# DUF488 domain-containing protein (Marinospirillum): nanobody interface notes

The binder sits on a patch of the target where a loop meets a helix. The loop runs from L39 to L43 and offers leucines, the broad ring of W42, the acidic D40 and exposed backbone. The helix contributes P83, I86 and the positively charged K90. F20, on a strand, adds another greasy spot beside the helix, and D35 lies at the edge. The patch is therefore mostly hydrophobic, with polar backbone and a few charges around it.

The target is a DUF488 domain-containing protein from Marinospirillum, and the binder is a nanobody. All the structures and outcomes on this page are computed, and none has been checked in the lab.

Target sequence: MAYNIVLKRVYQAIETKDGFRLLADRLWPRGFKKDSLNLDLWLPKICPSNALRKKWHDQVLTFDEFSQQYREELSEVEEDLLPLLIAARKGRLTLLSAVKNLEESHLSILKNKVLDLLRQEDRLDKGNEQTSSPCYMNEFNSW

Starting nanobody sequence: QVQLQESGGGLVQPGGSLRLSCAASGTTFSLYIMGWYRQAPGKERELVASINNVDSTKYAESVEGRFTISRDNVKNTLYLQMNSLKPEDTAMYYCRDDLGSSWGQGTQVTVSS

A model of the two together, with the target as the first chain:
Amino acid sequence: MAYNIVLKRVYQAIETKDGFRLLADRLWPRGFKKDSLNLDLWLPKICPSNALRKKWHDQVLTFDEFSQQYREELSEVEEDLLPLLIAARKGRLTLLSAVKNLEESHLSILKNKVLDLLRQEDRLDKGNEQTSSPCYMNEFNSW
Amino acid sequence: QVQLQESGGGLVQPGGSLRLSCAASGTTFSLYIMGWYRQAPGKERELVASINNVDSTKYAESVEGRFTISRDNVKNTLYLQMNSLKPEDTAMYYCRDDLGSSWGQGTQVTVSS
């Protein structure tokens, strides 16, 4: 199953095609009122810890080292990723951050973690739902 | 799995007020986005109001300014304050966990002169 998870800066224009808009920064971005980002959800708890963010900002870590430490942090909050899995199954999930370089940031790592979890669930579901009637259509319609 | 129970419906005269409540129980740690919906006889169920985990709200145009959605995260309870009620507001009102796609059983609101 192909999932539509995109990365976007909070400073970019809000678009209807963004789908589900989730702010993935631990701190609220400066200069934005609560309603100005048209967010569906804000989840600071799944973002890098303040200590890890400081190491990255101070250039103490390579991106590979940052990525490894953030993956360890994510492994401890996997239940809190459930909203992201649900949103990604329903349509486009747009991960928002104030960071300058989206591709070399915690967002790329978070996206990959969510994709890994979704693919893992898909493999388990295929093993459990090998033969299905038209009920697949009813399951898709129950959202 | 979350279980949702609405209350507070009833019969009221035009211009009156009601406060609906929705108590959530069961697995409630994922109640990030909650909503009130309504369905009049013979019509489609429609969104009335929603609220997210930073208390950002959205309202149907037909109820804006008259209805207020709120939540109490300690009690896991969603509210809908309905003021200046009109006969057009007559419907079965449902609470929903929008993210988890769970519905309550509904509470009837009847606005009749």
């Amino acid at each position: 199953m192909a999932y539509n998870i995109v990365l976007k800066r909070v400073y970019q224009a809000i678009e209807t095609k963004d789908g589900f808009r989730l702010l993935a920064d631990r701190l609220w971005p400066r200069g934005f009122k609560k309603d100005s980002l048209n967010l569906d959800l804000w989840l600071p708890k799944i973002c890098p810890s303040n200590a890890l963010r400081k190491k990255w900002h101070d250039q103490v870590l390579t991106f590979d080292e940052f990525s490894q430490q953030y993956r360890e942090e994510l492994s401890e909050v996997e239940e809190d990723l459930l909203p992201l899995l649900i949103a990604a199954r329903k349509g486009r999930l747009t991960l928002l951050s104030a960071v300058k370089n989206l591709e070399e940031s915690h967002l790329s790592i978070l996206k990959n973690k969510v994709l890994d979890l979704l693919r893992q669930e898909d493999r388990l579901d295929k093993g459990n739902e090998q033969t299905s009637s038209p009920c697949y259509m009813n399951e898709f319609n129950s959202w | 799995q979350v279980q949702l129970q609405e209350s507070g419906g009833g019969l009221v005269q035009p211009g009156g007020s009601l406060r609906l409540s929705c108590a959530a129980s069961g697995t409630t740690f994922s109640l990030y986005i909650m909503g009130w919906y309504r369905q009049a006889p013979g019509k489609e169920r429609e969104l009335v109001a929603s609220i997210n985990n930073v208390d950002s709200t959205k309202y149907a145009e037909s109820v804006e300014g008259r209805f207020t959605i709120s939540r109490d995260n300690v009690k896991n309870t969603l509210y809908l304050q309905m003021n200046s009620l009109k006969p057009e507001d007559t419907a079965m009102y449902y609470c929903r966990d929008d993210l988890g796609s769970s519905w309550g059983q509904g509470t009837q609101v009847t606005v009749s002169s």

In the starting model, Y32 and I33 from CDR1, N52 to V54 and S56 from CDR2, and D98 and L99 from CDR3 make the contacts. Each candidate below is compared with the template, meaning the best design at that point. Residue numbers count along each chain as shown.

## N53V and V54P

Both swaps fall in CDR2, over the target's loop. In the template, N53 rests against L41 and its side chain hydrogen-bonds to the backbone of W42. Its neighbor V54 packs against W42.

Our calculations indicate that the pair strongly disfavors complex formation with the target. The template stays as it is. The model no longer settles on a trustworthy bound arrangement, so there are no new contacts to read. One likely factor is that valine cannot make asparagine's side-chain hydrogen bond, but proline arrives at the same time and the two effects can't be separated.

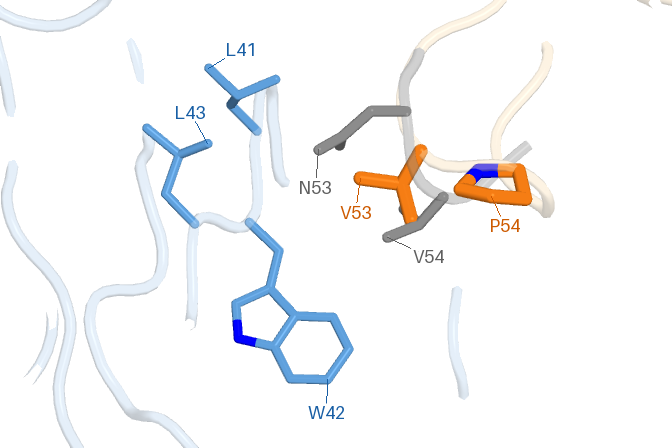
Close-up of N53V and V54P laid onto the starting design's pose, with the old side chains in gray, the new ones in orange and the target's L41, W42 and L43 in blue. Throughout, dashed lines are the polar contacts of just the one model drawn; the text counts only contacts that most of the models share.

## T28F and G100F

T28 is in CDR1 and G100 is in CDR3. Neither has a steady contact with the target in the template.

Against the template, the double swap is predicted to leave a better binder, and both changes carry forward. F100 now packs against L82 and I86 on the target's helix, while F28 still finds no steady contact. The gain probably owes something to the new aromatic ring on a greasy surface, where glycine had no side chain to offer. Since the swaps came together, F28 can't be ruled out as a contributor.

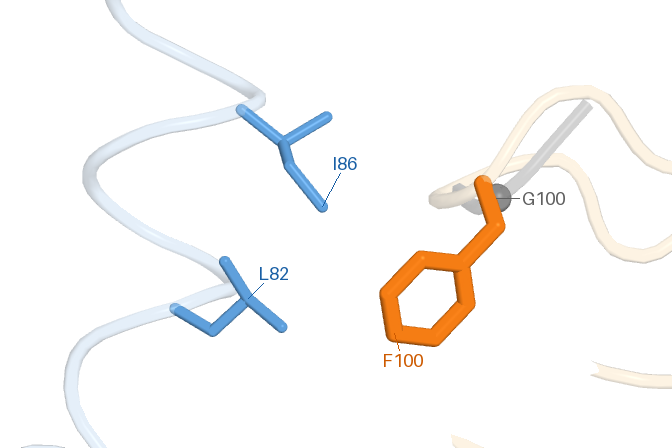
Close-up of G100F, with the target's L82 and I86.

## Y32V

Y32, in CDR1, packs against L41, L43 and P83, so it touches both the loop and the helix of the target. This candidate changes nothing else.

With Y32V in place, binding to the target is predicted to be far weaker than for the template, which is kept. V32 only grazes L41 and loses L43 and P83 altogether. The likely reason is size: valine is much smaller than tyrosine and has no ring to cover the same hydrophobic area.

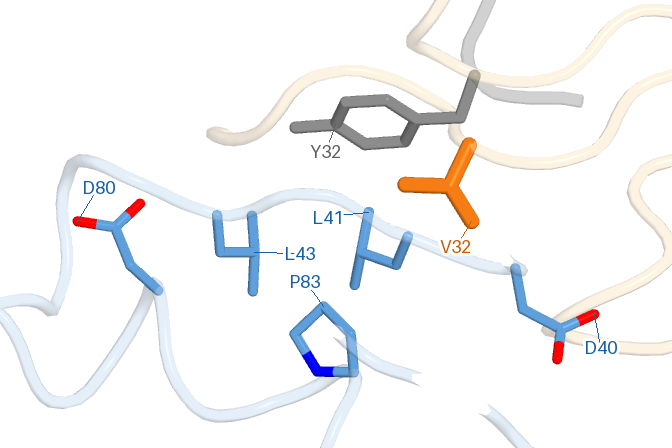
Close-up of Y32V, with the target's D40, L41, L43, D80 and P83.

## S30R

S30 sits near Y32 in CDR1 and has no steady contact with the target. The swap replaces a small polar side chain with a long, positively charged one.

Within the binder, the S30R change is predicted to increase affinity for the target, and R30 joins the template. It forms a salt bridge with the target's D80, though it also lies close to K45, which carries the same charge. Elsewhere, N52 loses its packing against D40. The attraction to D80 plausibly outweighs these costs.

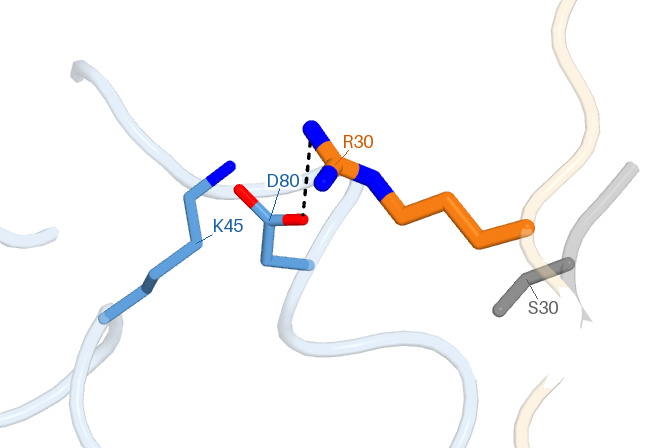
Close-up of S30R, with the target's K45 and D80.

## R30H

This candidate returns to the same CDR1 position. In the template, R30 pairs with D80 and sits near K45.

Binding after R30H is predicted to be weaker, and arginine stays. H30 makes only marginal contact with K45 and D80, and the salt bridge is gone. Histidine is shorter than arginine and mostly uncharged at neutral pH, which probably makes it a poor partner for an acidic residue here.

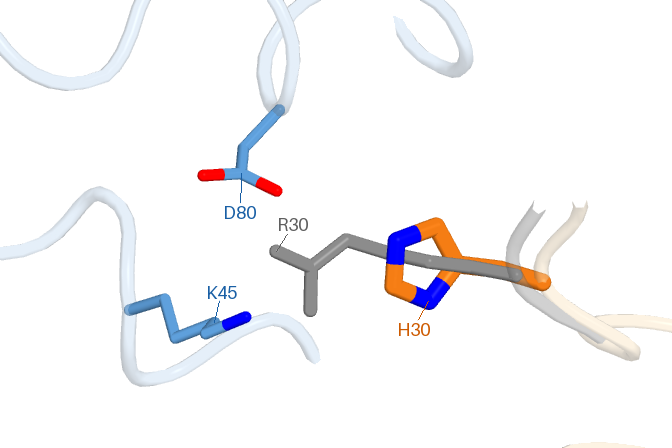
Close-up of R30H, with the target's K45 and D80.

## Y32L and L99S

Y32 packs against L41, L43 and P83. L99, in CDR3, packs against F20, P83 and I86, so the two side chains share P83.

Our calculations indicate that this pair strongly disfavors complex formation with the target, and neither swap is kept. No reliable bound arrangement emerges. Small, polar serine is probably a poor stand-in for leucine among greasy neighbors, but the blame can't be divided between the two positions.

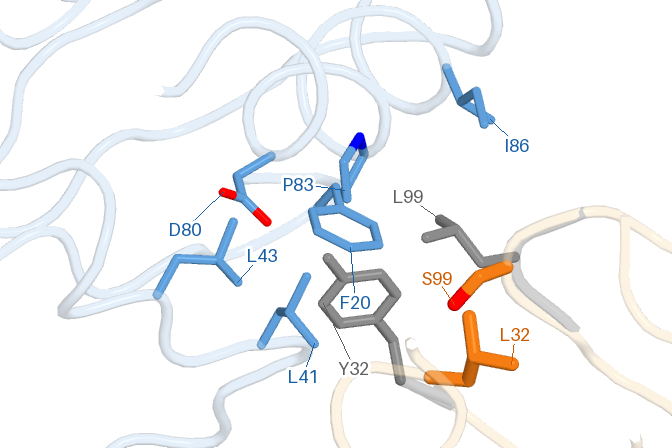
Close-up of Y32L and L99S laid onto the earlier design's pose, with the target's F20, L41, L43, D80, P83 and I86.

## N52S and F100Y

N52, in CDR2, uses its side chain to hydrogen-bond to the backbone of L39. F100, in CDR3, packs against L82 and I86.

Against the template, the pair is predicted to leave a much poorer binder, so both positions stay as they were. Again the model offers no dependable pose. Serine is shorter than asparagine and may not reach the loop backbone, while tyrosine brings a hydroxyl to a hydrophobic spot. Nothing here shows which change matters more.

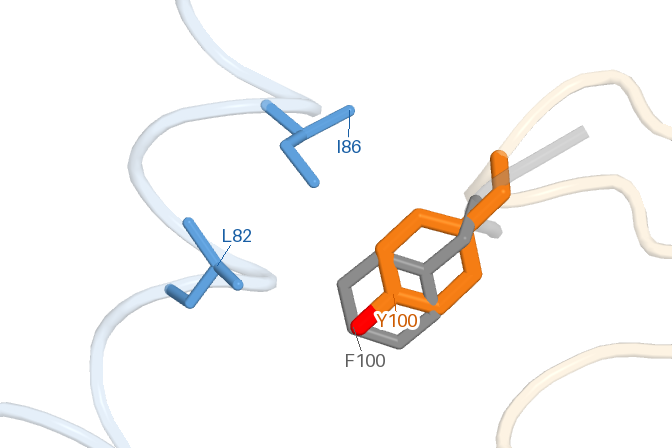
Close-up of F100Y, with the target's L82 and I86.

## F29S and V54I

F29 is in CDR1 and has no steady contact with the target. V54 is in CDR2 and packs against W42.

With both swaps in place, binding to the target is predicted to be stronger than for the template, and S29 and I54 carry forward. I54 packs against W28, K34, L39 and W42, a wider footprint than valine had. F28 now reaches L82 and N52 packs against D40 again, while I33 loses D40 and L99 loses F20. The slightly larger isoleucine is the likelier source of the gain, since S29 touches nothing steadily, but the pair wasn't split.

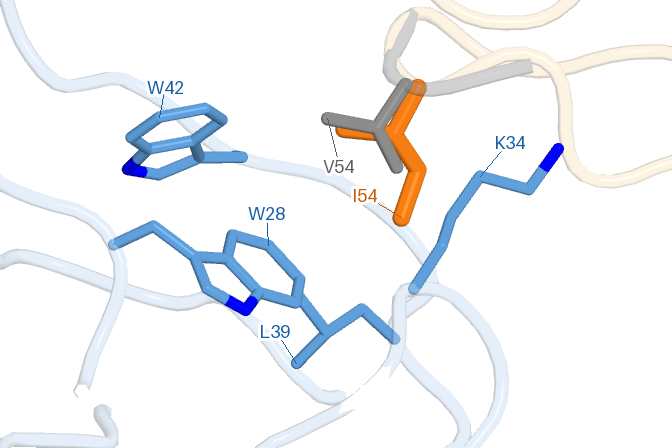
Close-up of V54I, with the target's W28, K34, L39 and W42.

## N52R and N53F

These neighbors in CDR2 both hold the target's loop. N52 hydrogen-bonds through its side chain to the backbone of L39 and D40 and packs against D40. N53 packs against L41 and hydrogen-bonds to the backbone of W42.

Within the binder, the double change is predicted to decrease affinity for the target sharply, and both asparagines stay. The nanobody takes up a different pose, in which R52 forms a salt bridge with E79 and F53 packs against E78, L82, L85 and L117. These contacts look reasonable one by one, but they come with the loss of the original loop contacts, which probably matters more.

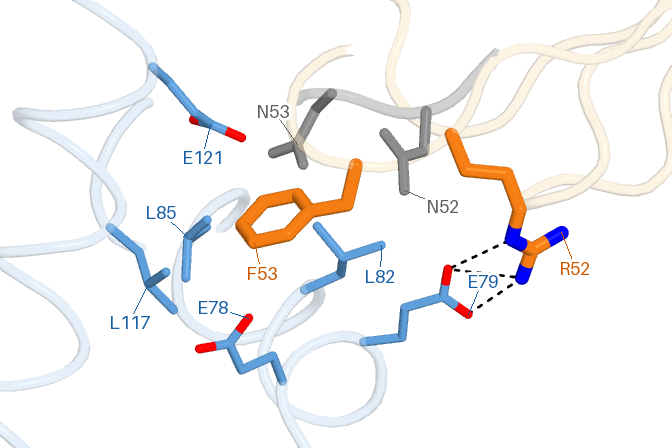
Close-up of N52R and N53F with the old binder laid onto the new pose, showing the target's E78, E79, L82, L85, L117 and E121.

## N53Q

Here N53 changes alone, to a residue with the same amide group on a longer side chain. The template's N53 packs against L41 and hydrogen-bonds to the backbone of W42.

Binding after N53Q is predicted to be much weaker, so the template keeps N53. Q53 retains the hydrogen bond to W42 but loses the packing against L41, and N52 no longer packs against D40. The extra length probably fits this spot less well, though the modest change in contacts doesn't fully explain so large a drop.

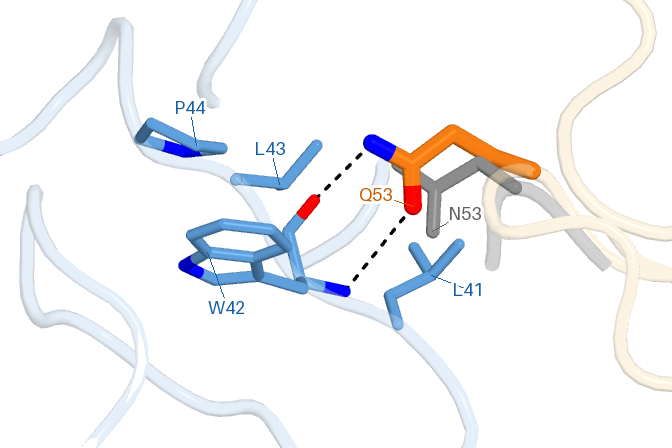
Close-up of N53Q, with the target's L41, W42, L43 and P44.

## S56K and S101P

S56, in CDR2, is only in glancing contact with D35. S101, in CDR3, is in similarly slight contact with K90.

Our calculations indicate that the pair strongly disfavors complex formation with the target, and both serines remain. The pose shifts. K56 hydrogen-bonds to N38, P101 has no steady contact, and the binder's K58 and D98 pick up hydrogen bonds to S142, with K58 bonding to its backbone. In exchange, F28 loses L82, I54 loses W28, and the backbone of D55 loses its hydrogen bond to K34. The new polar contacts apparently don't make up for those losses, and which swap causes the shift is unclear.

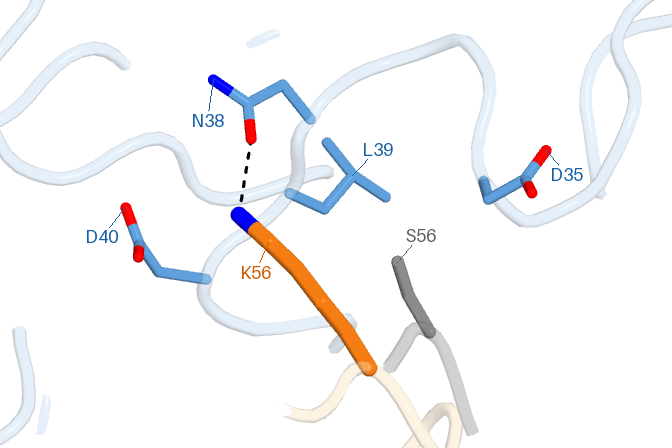
Close-up of S56K, with the target's D35, N38, L39 and D40.

## I54R

I54 packs against W28, K34, L39 and W42. This single swap puts a long, charged side chain in its place.

Against the template, I54R is predicted to leave a much poorer binder, and isoleucine stays. The model finds no convincing bound arrangement. A positive charge is probably unwelcome in a mostly hydrophobic pocket that also includes the positively charged K34.

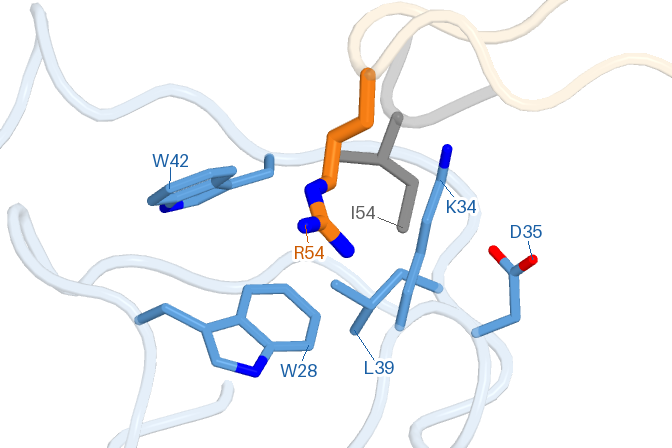
Close-up of I54R, with the target's W28, K34, D35, L39 and W42.

## D55W and F100W

D55, in CDR2, hydrogen-bonds to K34 through its backbone. F100, in CDR3, packs against L82 and I86.

With both tryptophans in place, binding to the target is predicted to be far weaker than for the template, which is unchanged. W100 still packs against L82 and I86, I33 gains D40, and S101 gains a hydrogen bond to K90. W55, however, barely meets K34, and I54 loses L39. The bulk of W55 may disturb this part of CDR2, but the contacts alone don't account for the size of the drop.

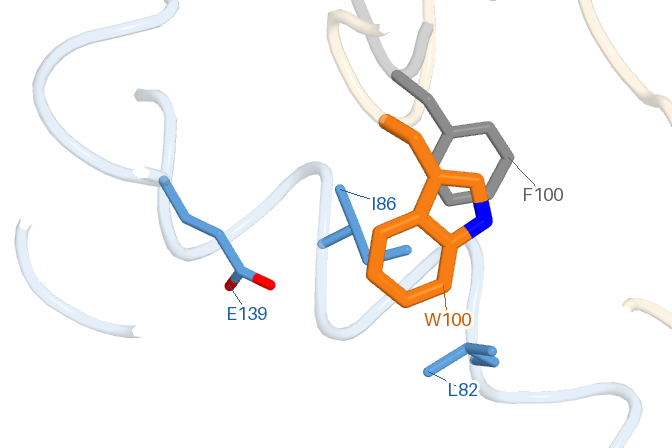
Close-up of F100W, with the target's L82, I86 and E139.

## Y32F and S101K

Y32 packs against L41, L43 and P83. S101 lies at the margin, just touching K90. The first swap removes only a hydroxyl, while the second adds a positive charge.

Within the binder, this pair is predicted to decrease affinity for the target, and neither swap is adopted. F32 keeps all three of the tyrosine's packing partners, while K101 ends up near K90. Repulsion between the two lysines is a plausible cause, though a cost from the missing hydroxyl can't be excluded.

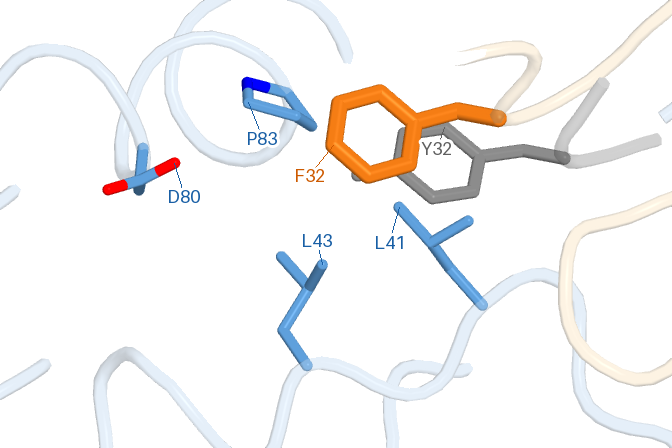
Close-up of Y32F, with the target's L41, L43, D80 and P83.

## N53R

N53 again changes alone, this time to arginine. As before, the asparagine packs against L41 and hydrogen-bonds to the backbone of W42.

Binding after N53R is predicted to be much weaker, and the asparagine is retained. The binder moves to a different pose, where R53 forms salt bridges with E78 and E121, packs against L117 and E121, and hydrogen-bonds to Q120. Arginine's charge probably draws it toward these acidic residues and away from the original loop contacts.

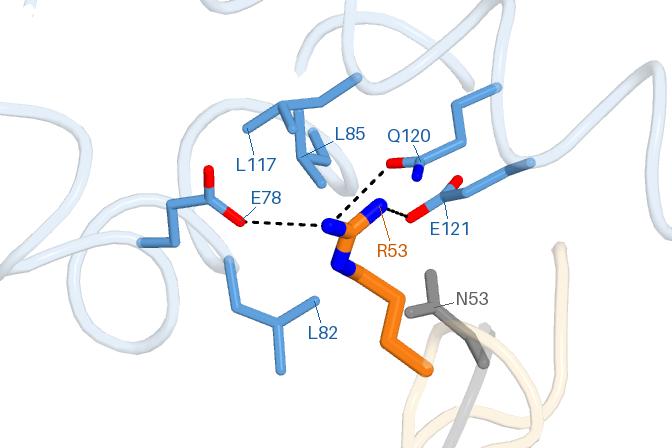
Close-up of N53R with the old binder laid onto the new pose, showing the target's E78, L82, L85, L117, Q120 and E121.

## N53G and L99R

N53 holds L41 and the backbone of W42. L99 packs against P83 and I86.

Our calculations indicate that the pair strongly disfavors complex formation with the target, and the template stands. No stable picture of the complex results. Glycine has no side chain to hold the loop, and arginine puts a charge where leucine met hydrophobic residues. Either could be responsible.

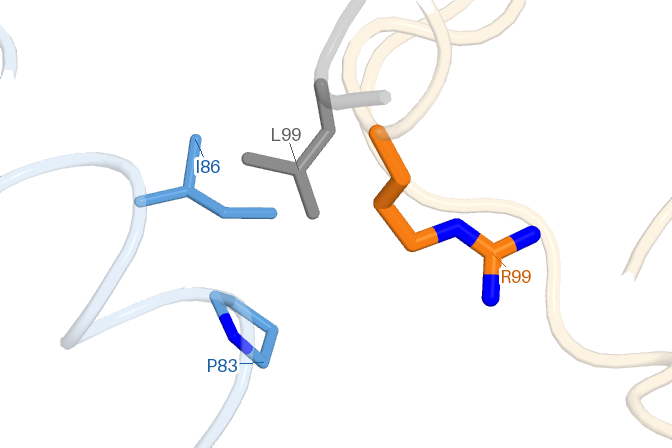
Close-up of L99R laid onto the earlier design's pose, with the target's P83 and I86.

## D98Y

D98, in CDR3, has only slight contact with K90 in the template. This single swap trades its negative charge for a large aromatic ring.

Against the template, D98Y is predicted to leave a much poorer binder, so D98 stays. The pose shifts: Y98 packs against Y136 and its backbone hydrogen-bonds to K90, while N52 loses its packing against D40. The bulky ring may push the binder out of place, but the listed contacts give only a partial explanation.

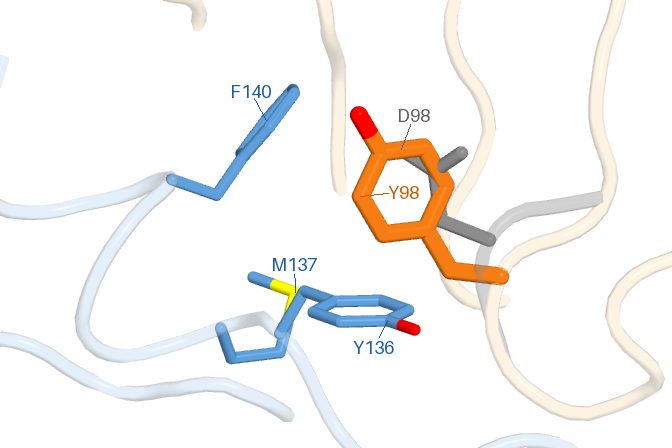
Close-up of D98Y with the old binder laid onto the new pose, showing the target's Y136, M137 and F140.

## Y32G and F100L

Y32 packs against L41, L43 and P83, and F100 packs against L82 and I86. Both swaps replace an aromatic ring with something smaller.

With the pair in place, binding to the target is predicted to be far weaker than for the template, and both rings are kept. G32 has no steady contact, and L100 only brushes I86 and K90. As the pose shifts, I33 gains D40, K58 hydrogen-bonds to N38 and L99 regains F20, but N52 loses its contacts with D40 and I54 loses L39. Losing so much aromatic surface at once is the likely problem, with no way to apportion it.

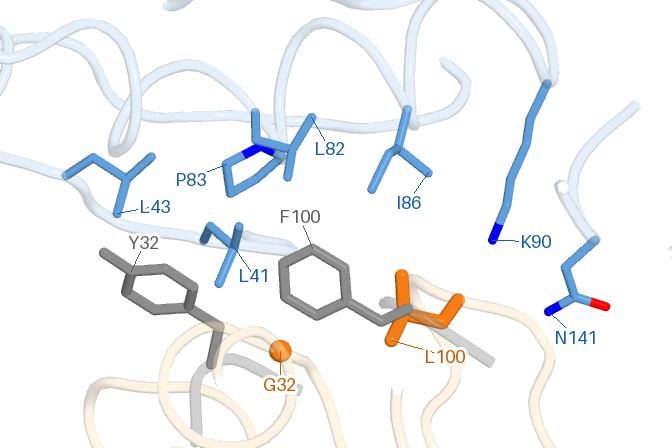
Close-up of Y32G and F100L, with the target's L41, L43, L82, P83, I86, K90 and N141.

## Final design

The best design overall is the template that came out of F29S and V54I. It carries T28F, F29S, S30R, V54I and G100F, and is predicted to bind far better than the starting nanobody, with a confidently modelled interface.

Final nanobody sequence: QVQLQESGGGLVQPGGSLRLSCAASGTFSRLYIMGWYRQAPGKERELVASINNIDSTKYAESVEGRFTISRDNVKNTLYLQMNSLKPEDTAMYYCRDDLFSSWGQGTQVTVSS

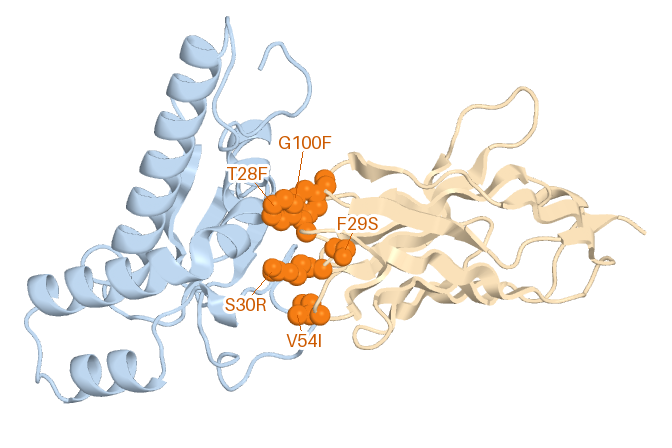
The whole final complex, with the target in pale blue, the binder in pale orange and the side chains that differ from the start as orange spheres.

## What this target wants from a binder

The predictions favor a binder that grips the L39 to L43 loop with CDR2 and covers the neighboring helix with CDR1 and CDR3. Position 53 is the strictest: every replacement for asparagine fares far worse, including glutamine and arginine on their own. A compact side chain that can both pack against L41 and hydrogen-bond to the W42 backbone seems to be needed. N52 does a similar job at L39 and D40, although its replacements were only tried alongside other swaps.

Position 54 favors a branched, greasy side chain against W28, L39 and W42. Isoleucine appears in a winning pair, and arginine alone is strongly disfavored. Position 32 wants a large aromatic ring over L41, L43 and P83. Valine alone is far too little, while phenylalanine keeps the contacts but was tested only beside a lysine that may have done the harm.

At position 99, leucine suits P83 and I86, and the polar or charged replacements both appear in failing pairs. At position 100, phenylalanine packs well against L82 and I86. Tyrosine, tryptophan and leucine don't improve on it, though each came with another change. Position 30 favors arginine, whose salt bridge with D80 is supported by single swaps in both directions.

The predictions advise against bulk at position 98, and more tentatively at 55. They also suggest caution with extra positive charge near K34 and K90. New contacts are no guarantee of a better binder: several candidates gain salt bridges or hydrogen bonds in a moved pose and are still predicted to bind far more weakly.